# Editing a helical minibinder against a DUF2190 protein

The site on this DUF2190 domain-containing protein from Rhodobacterales mixes aromatic and methionine side chains with charged groups and exposed loop backbone. A binder must cover the nonpolar patches while compensating any polar groups it takes out of water.

Target sequence: MNTPMGYVKNFTADTETPKRRIVTFGTSGGHVGLASVGTPILGVTGVRGAAEGDRVDVYMTEMQDVETGAAVAFGDYVTADADGRAIPAAPADGVQLDVLGQAMESAPSGALCPILIRPQQITG

Starting binder, 67 residues: SSLSEQEQEYLEVLQENLAYTKQMIAIMEEMLREGEEGGSSEAMRKLYQNVRKSYEWYKQQIEALLS

A model of the two together, with the target as the first chain:
Amino acid sequence: MNTPMGYVKNFTADTETPKRRIVTFGTSGGHVGLASVGTPILGVTGVRGAAEGDRVDVYMTEMQDVETGAAVAFGDYVTADADGRAIPAAPADGVQLDVLGQAMESAPSGALCPILIRPQQITG
Amino acid sequence: SSLSEQEQEYLEVLQENLAYTKQMIAIMEEMLREGEEGGSSEAMRKLYQNVRKSYEWYKQQIEALLS
């Protein structure tokens, strides 16, 4: 069985976007910046990042390694911390939170964790 | 009328994730069918249900954006 082709799109980085970080919409169409707490989530950067003003590839589907900002457990929904790293999503009851996807393995803080990318909002 | 550039970018994310999620559902259903005879974890079944909920969420968002 052939694996379905994932979706990746090239954007202009409004600010430096390190590798394997979560990104959000930039100031205009075709632009991205690092995601932060509570921002919308577009996808993740790949194995190469980009300097401010350079082009960066953003992965919007499939499983990708993402740098963690806290320990995550298999099956956790993850969202962005202040630096675009993946942390467990734990919205308060009734509160919506943008998430990147779900962790496909457990990983400690500061490690790479495979996340099944499904940008969406969840409600606590 | 027409979508802004960022709205069009969001629509693309939703559409691509809808398509990818549909394929993942088919794969996971096959895995779960095979695992019923060998046992499947509750975590995997829960992940599958979350993936199905995401599929419906993308569908709803696309419909809302295009309405």
């Amino acid at each position: 069985m052939n694996t379905p082709m994932g979706y990746v799109k090239n954007f202009t980085a409004d600010t430096e976007t390190p590798k394997r970080r979560i990104v959000t919409f930039g100031t205009s169409g075709g632009h991205v910046g690092l995601a932060s707490v509570g921002t919308p989530i577009l996808g993740v950067t790949g194995v190469r990042g980009a300097a401010e003003g350079d082009r960066v590839d953003v992965y919007m589907t499939e499983m990708q390694d993402v740098e963690t900002g806290a320990a995550v457990a298999f099956g956790d929904y993850v969202t962005a911390d202040a630096d675009g790293r993946a942390i467990p999503a734990a919205p308060a009851d009734g509160v919506q939170l943008d998430v990147l996807g779900q962790a496909m393995e457990s990983a400690p803080s500061g490690a790479l964790c495979p996340i099944l990318i499904r940008p969406q909002q969840i409600t606590g | 009328s027409s979508l802004s550039e960022q709205e069009q970018e969001y629509l693309e994310v939703l559409q691509e994730n809808l398509a990818y999620t549909k394929q993942m559902i088919a794969i996971m259903e096959e895995m779960l069918r095979e695992g019923e005879e060998g046992g499947s974890s509750e975590a995997m079944r829960k992940l599958y249900q979350n993936v199905r909920k995401s599929y419906e969420w993308y569908k709803q968002q696309i419909e809302a954006l295009l309405s």

The structures and effects on binding described here are a model's predictions, presumably reasonable ones, and none has been measured.

The binder meets the site with two helices. Each step edits the best design so far, called the parent, and is compared with it. Edited residues are the binder's, and the residues they touch are the target's.

## Step 1: Q6N and N50F

On helix 1, Gln6 lies against target Ser28 and hydrogen-bonds to the backbone of Gly26 and Ser28. On helix 2, Asn50 touches Gln102. Q6N with N50F is predicted to destabilize the complex greatly. No reliable binding mode emerges; asparagine may fall short of the loop, or phenylalanine may crowd its polar neighbor.

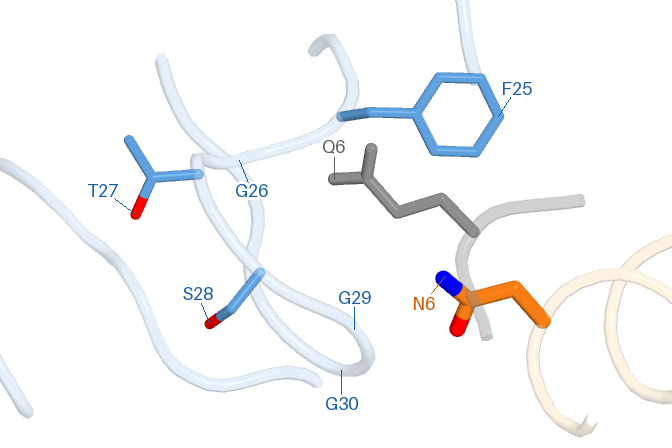
Q6N beside target residues Phe25 to Gly30, with the old side chain gray, the new one orange and the target's residues blue. Throughout, dashed lines are the polar contacts of just the one model drawn; a bond that most other predictions lack is treated as absent in the text.

## Step 2: E12S, N50S and S54D

Glu12 forms a salt bridge with target Lys9 and hydrogen-bonds to Tyr7. Asn50 touches Gln102, and Ser54 hydrogen-bonds to Arg118 and Gln120. With E12S, N50S and S54D, the model predicts strong destabilization. The pose is uncertain, but serine cannot supply the salt bridge, which is one plausible cost.

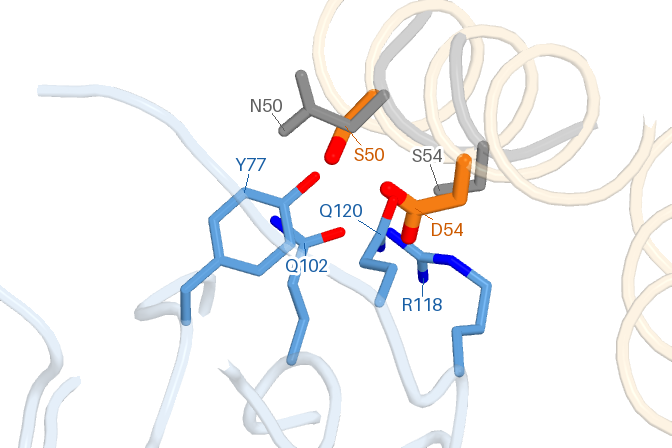
S54D and N50S, laid onto the parent's pose, near target Tyr77, Gln102, Arg118 and Gln120.

## Step 3: E12V, Y20L and S54E

These edits replace Glu12 and Ser54, with their polar links, and Tyr20, which rests on target Pro4, Thr61 and Glu62. The complex is predicted to be much less stable. New contacts cannot be assigned, though losing both a charge pair and a broad ring could account for the result.

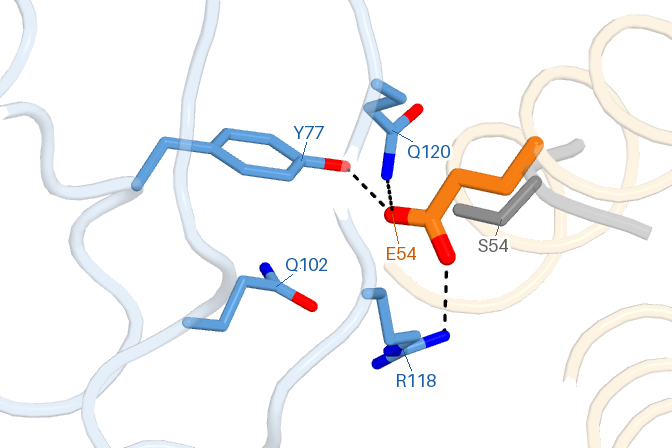
S54E near target Tyr77, Gln102, Arg118 and Gln120.

## Step 4: E16R, Y20Q and S54D

Glu16 leans on target Tyr7, Tyr20 covers Pro4, Thr61 and Glu62, and Ser54 bonds to Arg118 and Gln120. A large predicted loss of stability follows E16R, Y20Q and S54D, with no settled pose. An acid near Arg118 looks attractive on paper, but may not fit where the small serine does.

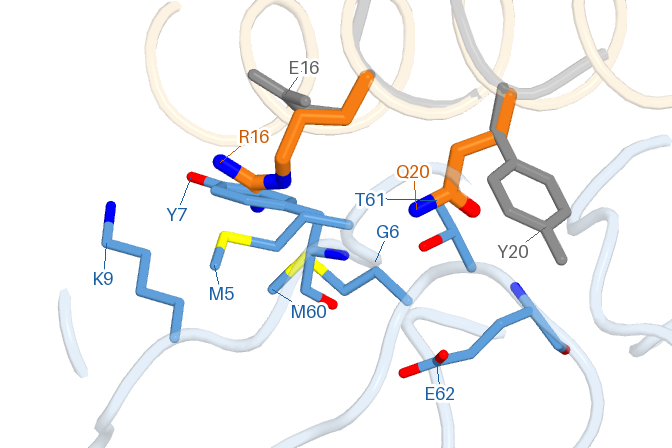
Y20Q and E16R, laid onto the parent's pose, near target Tyr7, Lys9, Thr61 and Glu62.

## Step 5: Q6N, Q23R and S54D

Gln6 bonds to the target loop at Gly26 and Ser28, Gln23 touches Pro4, and Ser54 bonds to Arg118 and Gln120. The three edits are predicted to destabilize the complex, and leave its geometry uncertain. Every variant with an acid at position 54 has lost ground, though always alongside other edits.

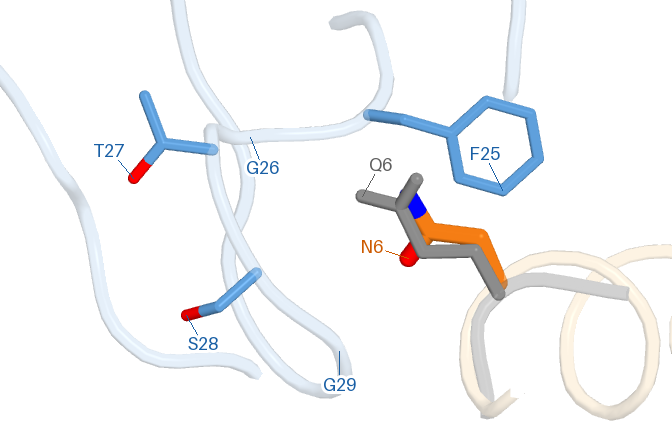
Q6N beside target residues Phe25 to Gly29.

## Step 6: Q6I and Y58F

Both old residues hydrogen-bond to target backbone: Gln6 at Gly26 and Ser28, and Tyr58 at Arg118 and Pro119. Q6I and Y58F are predicted to stabilize the complex, and the variant becomes the parent. Ile6 packs against Phe25 and Ser28, while Phe58 stays on Arg118. Nonpolar contact apparently outweighs the lost hydrogen bonds, although the two contributions cannot be separated.

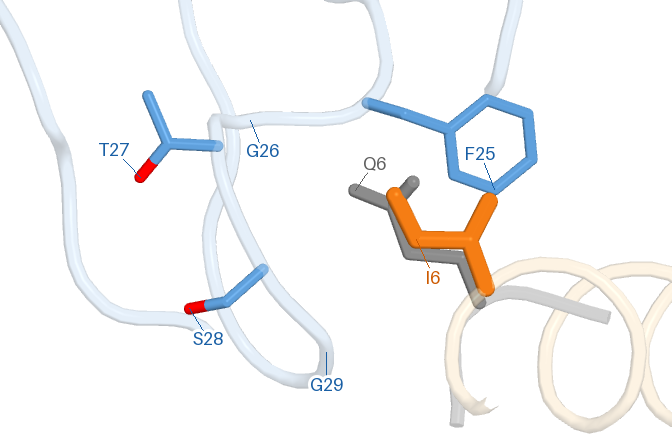
Q6I beside target residues Phe25 to Gly29.

## Step 7: E9V and Q23R

Glu9 touches target Gly29 and hydrogen-bonds to the Gly30 backbone, while Gln23 lies on Pro4. The prediction for E9V with Q23R is a sharply destabilized complex. Valine cannot make the hydrogen bond, but without a dependable pose the cause stays open.

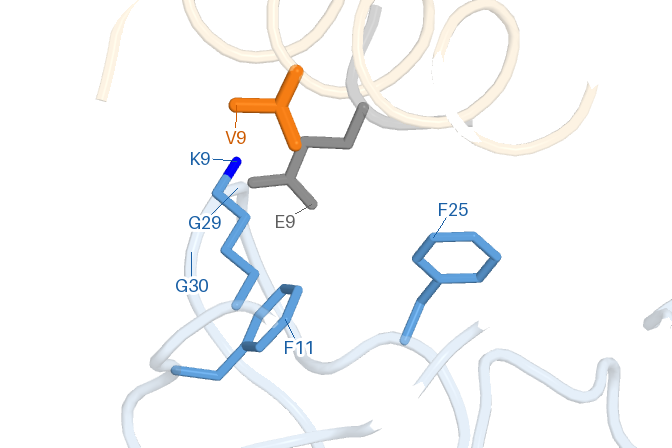
E9V, laid onto the parent's pose, near target Phe11, Phe25, Gly29 and Gly30.

## Step 8: E5D, E9V and Y20D

Glu5 and Glu9 hydrogen-bond to the target backbone at Gly29 and Gly30, respectively. Tyr20 now spans Pro4, Met5, Gly6, Thr61 and Glu62. E5D, E9V and Y20D are predicted to destabilize the complex severely, and no clear pose remains. Aspartate at position 20 would give up the ring's coverage and put a negative charge near Glu62.

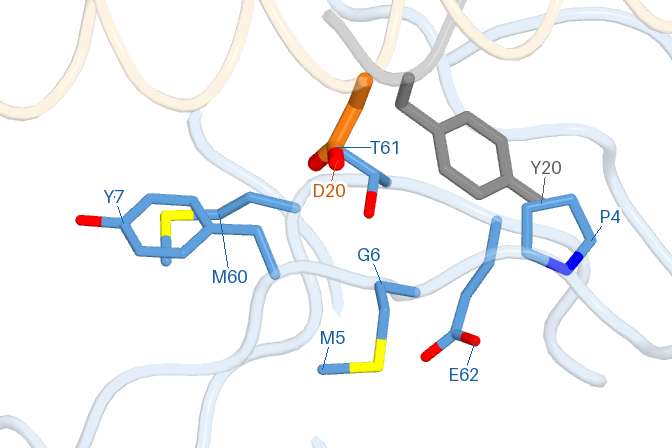
Y20D, laid onto the parent's pose, near target Pro4, Met5, Gly6, Thr61 and Glu62.

## Step 9: E5D and Y20D

This step edits Glu5, at target Gly29, and Tyr20, over Pro4 and its neighbors, while retaining Glu9. Predicted stability again falls steeply, with the binding mode unresolved. The loss in step 8 therefore does not require E9V.

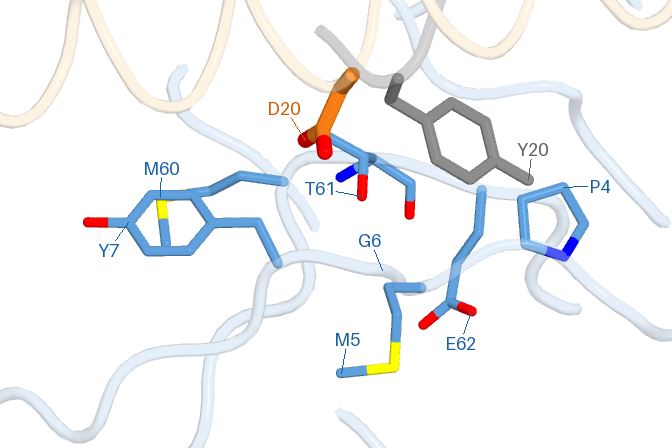
Y20D, laid onto the parent's pose, with target Pro4 to Tyr7 and Met60 to Glu62.

## Step 10: E16A and Y20D

E16A shortens the residue against target Tyr7, and Y20D replaces the ring over Pro4, Thr61 and Glu62. The pair is predicted to destabilize the complex heavily. No contacts can be trusted, but Y20D is common to steps 8, 9 and 10 and is the likeliest cause.

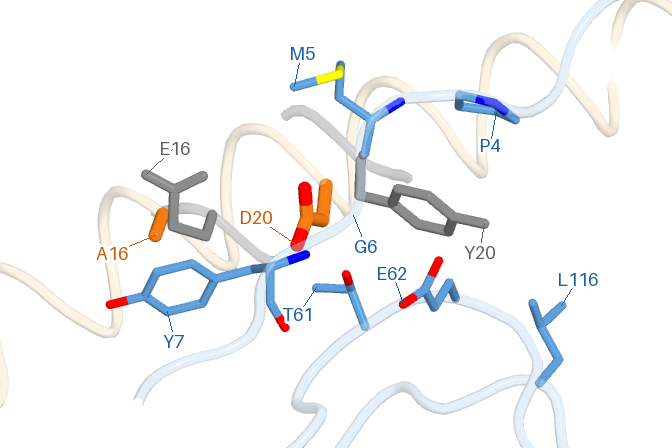
Y20D and E16A, laid onto the parent's pose, near target Pro4, Tyr7, Thr61 and Glu62.

## Step 11: I6V, Y20F and N50Q

Ile6 touches target Phe25 and Ser28, Tyr20 covers the patch around Pro4, and Asn50 meets Gln102. The conservative edits I6V, Y20F and N50Q give a complex predicted to be less stable. Its pose is ill-defined, so the missing methyl, missing hydroxyl and longer amide all remain possible causes.

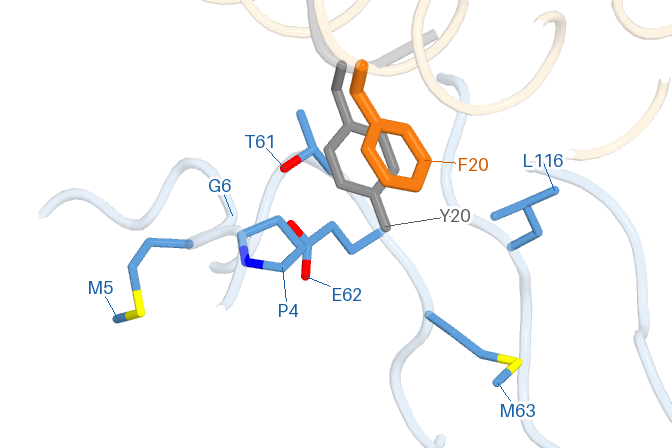
Y20F near target Pro4, Met5, Thr61, Glu62 and Leu116.

## Step 12: E16A, Q23R and M24L

Glu16 touches target Tyr7, while Gln23 and Met24 both touch Pro4. Together, the edits are predicted to stabilize the complex greatly, and all three pass into the new parent. Ala16 and Arg23 keep the old partners, and Leu24 meets Leu116 instead. Binder Asn17 gains contact with Arg118, and Tyr20 loses Gly6.

The leucine pairing may seat helix 1 better, and alanine may spare the cost of partly burying a charge. No edit is isolated, but E16A and Q23R are evidently acceptable in this combination despite appearing in earlier losses.

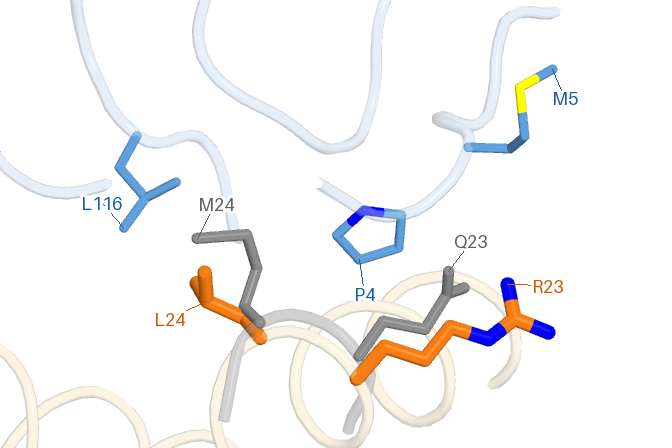
Q23R and M24L near target Pro4, Met5 and Leu116.

## Step 13: I6Q, M44F and F58Y

Ile6 rests on target Phe25 and Ser28, Phe58 on Arg118 and Gln120, and Met44 has no persistent partner. Restoring Gln6 and Tyr58 while adding M44F is predicted to destabilize the complex.

Gln6 regains its backbone hydrogen bonds, Tyr58 bonds to the Pro119 backbone, and Phe44 finds no lasting contact. Binder Glu9 gains Phe11, while Asn17 loses Arg118. As in step 6, the extra hydrogen bonds do not seem to pay, though M44F could also contribute.

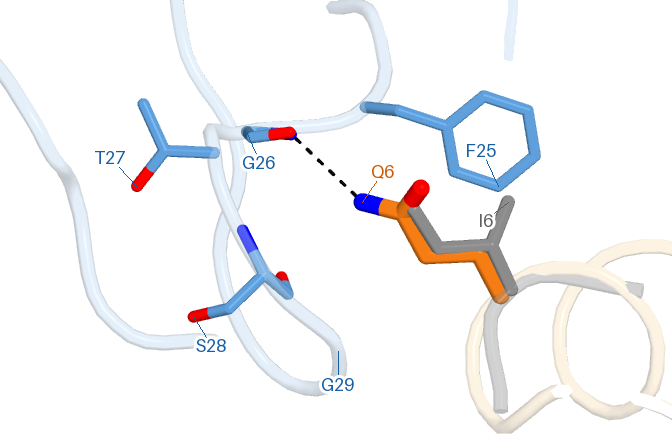
I6Q beside target residues Phe25 to Gly29.

## Step 14: E5D, E9V and A43P

Glu5 and Glu9 touch target Gly29 and bond to the backbone of that loop, while Ala43 lies on Phe74. E5D, E9V and A43P yield a predicted gain in stability, and this variant becomes the parent. Both hydrogen bonds disappear, but Asp5 stays on Gly29, Pro43 on Phe74, and Val9 contacts Phe11, Phe25 and Gly29.

Valine plausibly suits the two aromatic rings better than a carboxylate does. However, E9V also appears in the losses of steps 7 and 8, so any benefit seems to depend on the surrounding sequence.

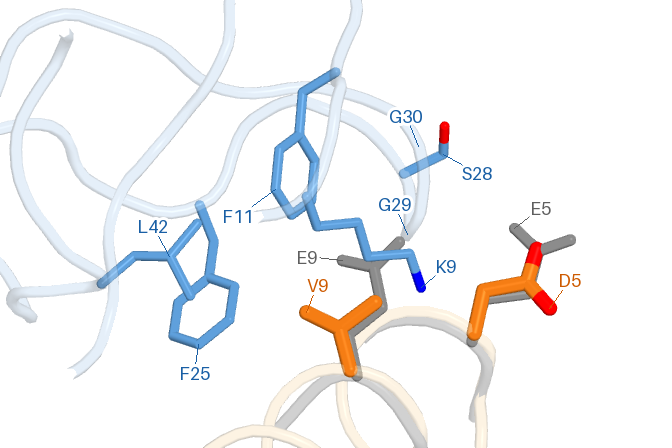
E9V and E5D near target Phe11, Phe25, Gly29 and Gly30.

## Step 15: Y10M, I27M and G39E

Tyr10 packs against target Phe25 and Ile27 against Pro4, while Gly39, in a binder loop, has no regular contact. The model predicts that these edits destabilize the complex. Both methionines keep the old partners, Glu39 gains none, and binder Asn17 loses Arg118. Flexible methionines may fit less snugly than the side chains they replace.

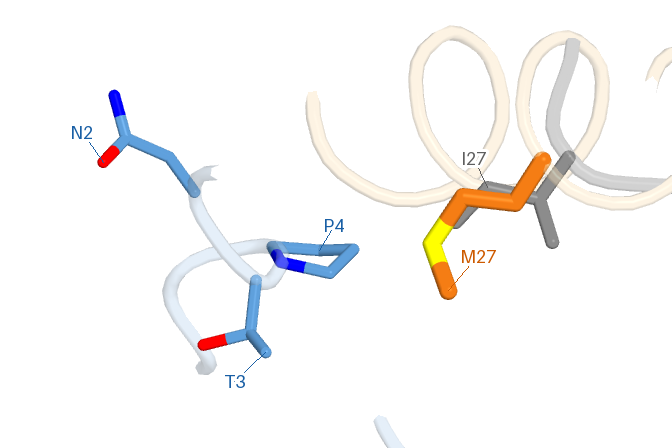
I27M near target Asn2, Thr3 and Pro4.

## Step 16: D5Y, N17M and N50A

Asp5 touches target Gly29, Asn17 hydrogen-bonds to the Met60 backbone and touches Arg118, and Asn50 meets Tyr77 and Gln102. A major destabilization is predicted for D5Y, N17M and N50A. The binder has no credible placement; losing the hydrogen bond from Asn17 is one possible reason.

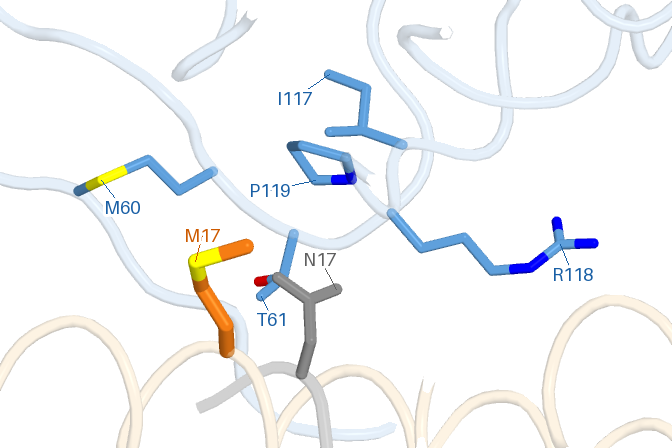
N17M, laid onto the parent's pose, near target Met60, Thr61 and Arg118.

## Step 17: D5Y, A16S and W57N

Asp5 sits at target Gly29, Ala16 at Tyr7, and Trp57 across Gln120 and Gln121. These replacements are predicted to leave the complex far less stable, with no firm pose. Asparagine probably cannot match the indole's coverage, although D5Y, shared with step 16, is also suspect.

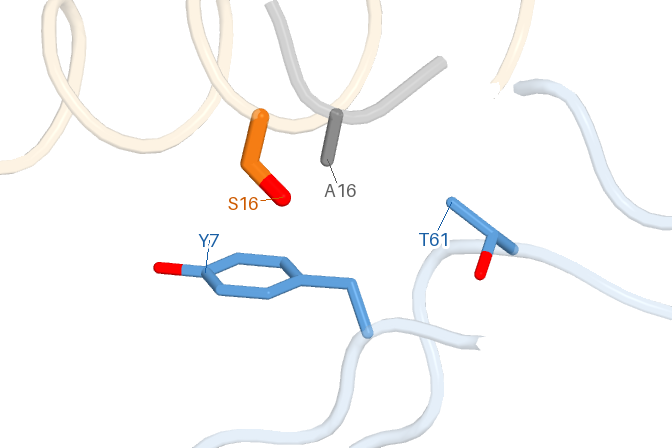
A16S, laid onto the parent's pose, near target Tyr7 and Thr61.

## Step 18: Y10M and K53R

Tyr10 lies against target Phe25, and Lys53 has no sustained partner. Y10M with K53R is predicted to destabilize the complex. Met10 still reaches Phe25, and Arg53 makes no lasting contact. Taken with step 15, this suggests that Phe25 prefers an aromatic neighbor at position 10.

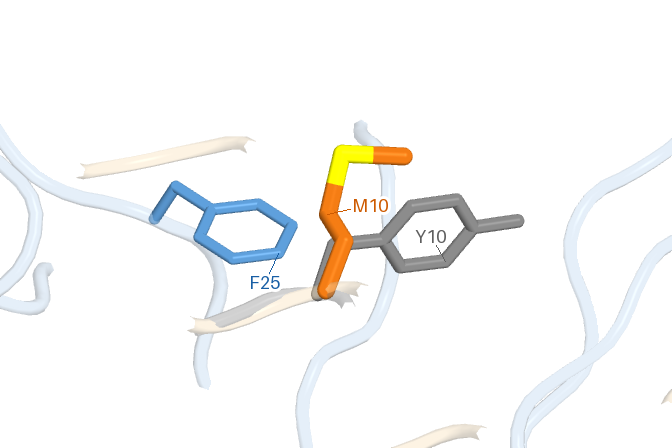
Y10M beside target Phe25.

## What the predictions favor

The best design comes from step 14 and carries E5D, Q6I, E9V, E16A, Q23R, M24L, A43P and Y58F. Its interface is modelled with confidence, and its complex is predicted to be far more stable than the starting one.

Final binder: SSLSDIEQVYLEVLQANLAYTKRLIAIMEEMLREGEEGGSSEPMRKLYQNVRKSYEWFKQQIEALLS

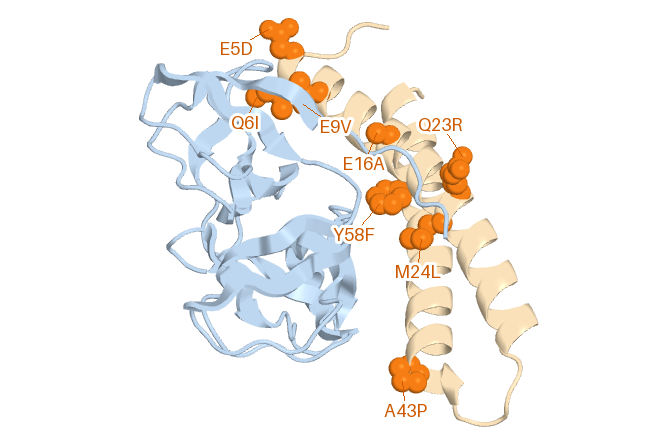
The whole final complex, with the target pale blue, the binder pale orange and side chains that differ from the start as orange spheres.

Because the edits come in groups, preferences at single positions are inferences. On helix 1, the predictions favor branched nonpolar residues at positions 6 and 9 and an aromatic ring at 10, gathered around target Phe25. They also favor alanine at 16 against Tyr7, tyrosine at 20 over Pro4 and Thr61, and leucine at 24 against Leu116. On helix 2, they favor Trp57 across target Gln120 and Gln121, and Phe58 on Arg118.

The polar residues worth keeping are binder Glu12 for target Lys9 and Tyr7, Asn17 for the Met60 backbone, Asn50 beside Tyr77 and Gln102, and a small serine at 54 for Arg118 and Gln120. The predictions argue against acids at 20 or 54, tyrosine at 5, methionine at 10, and trading nonpolar contact near Phe25 for backbone hydrogen bonds.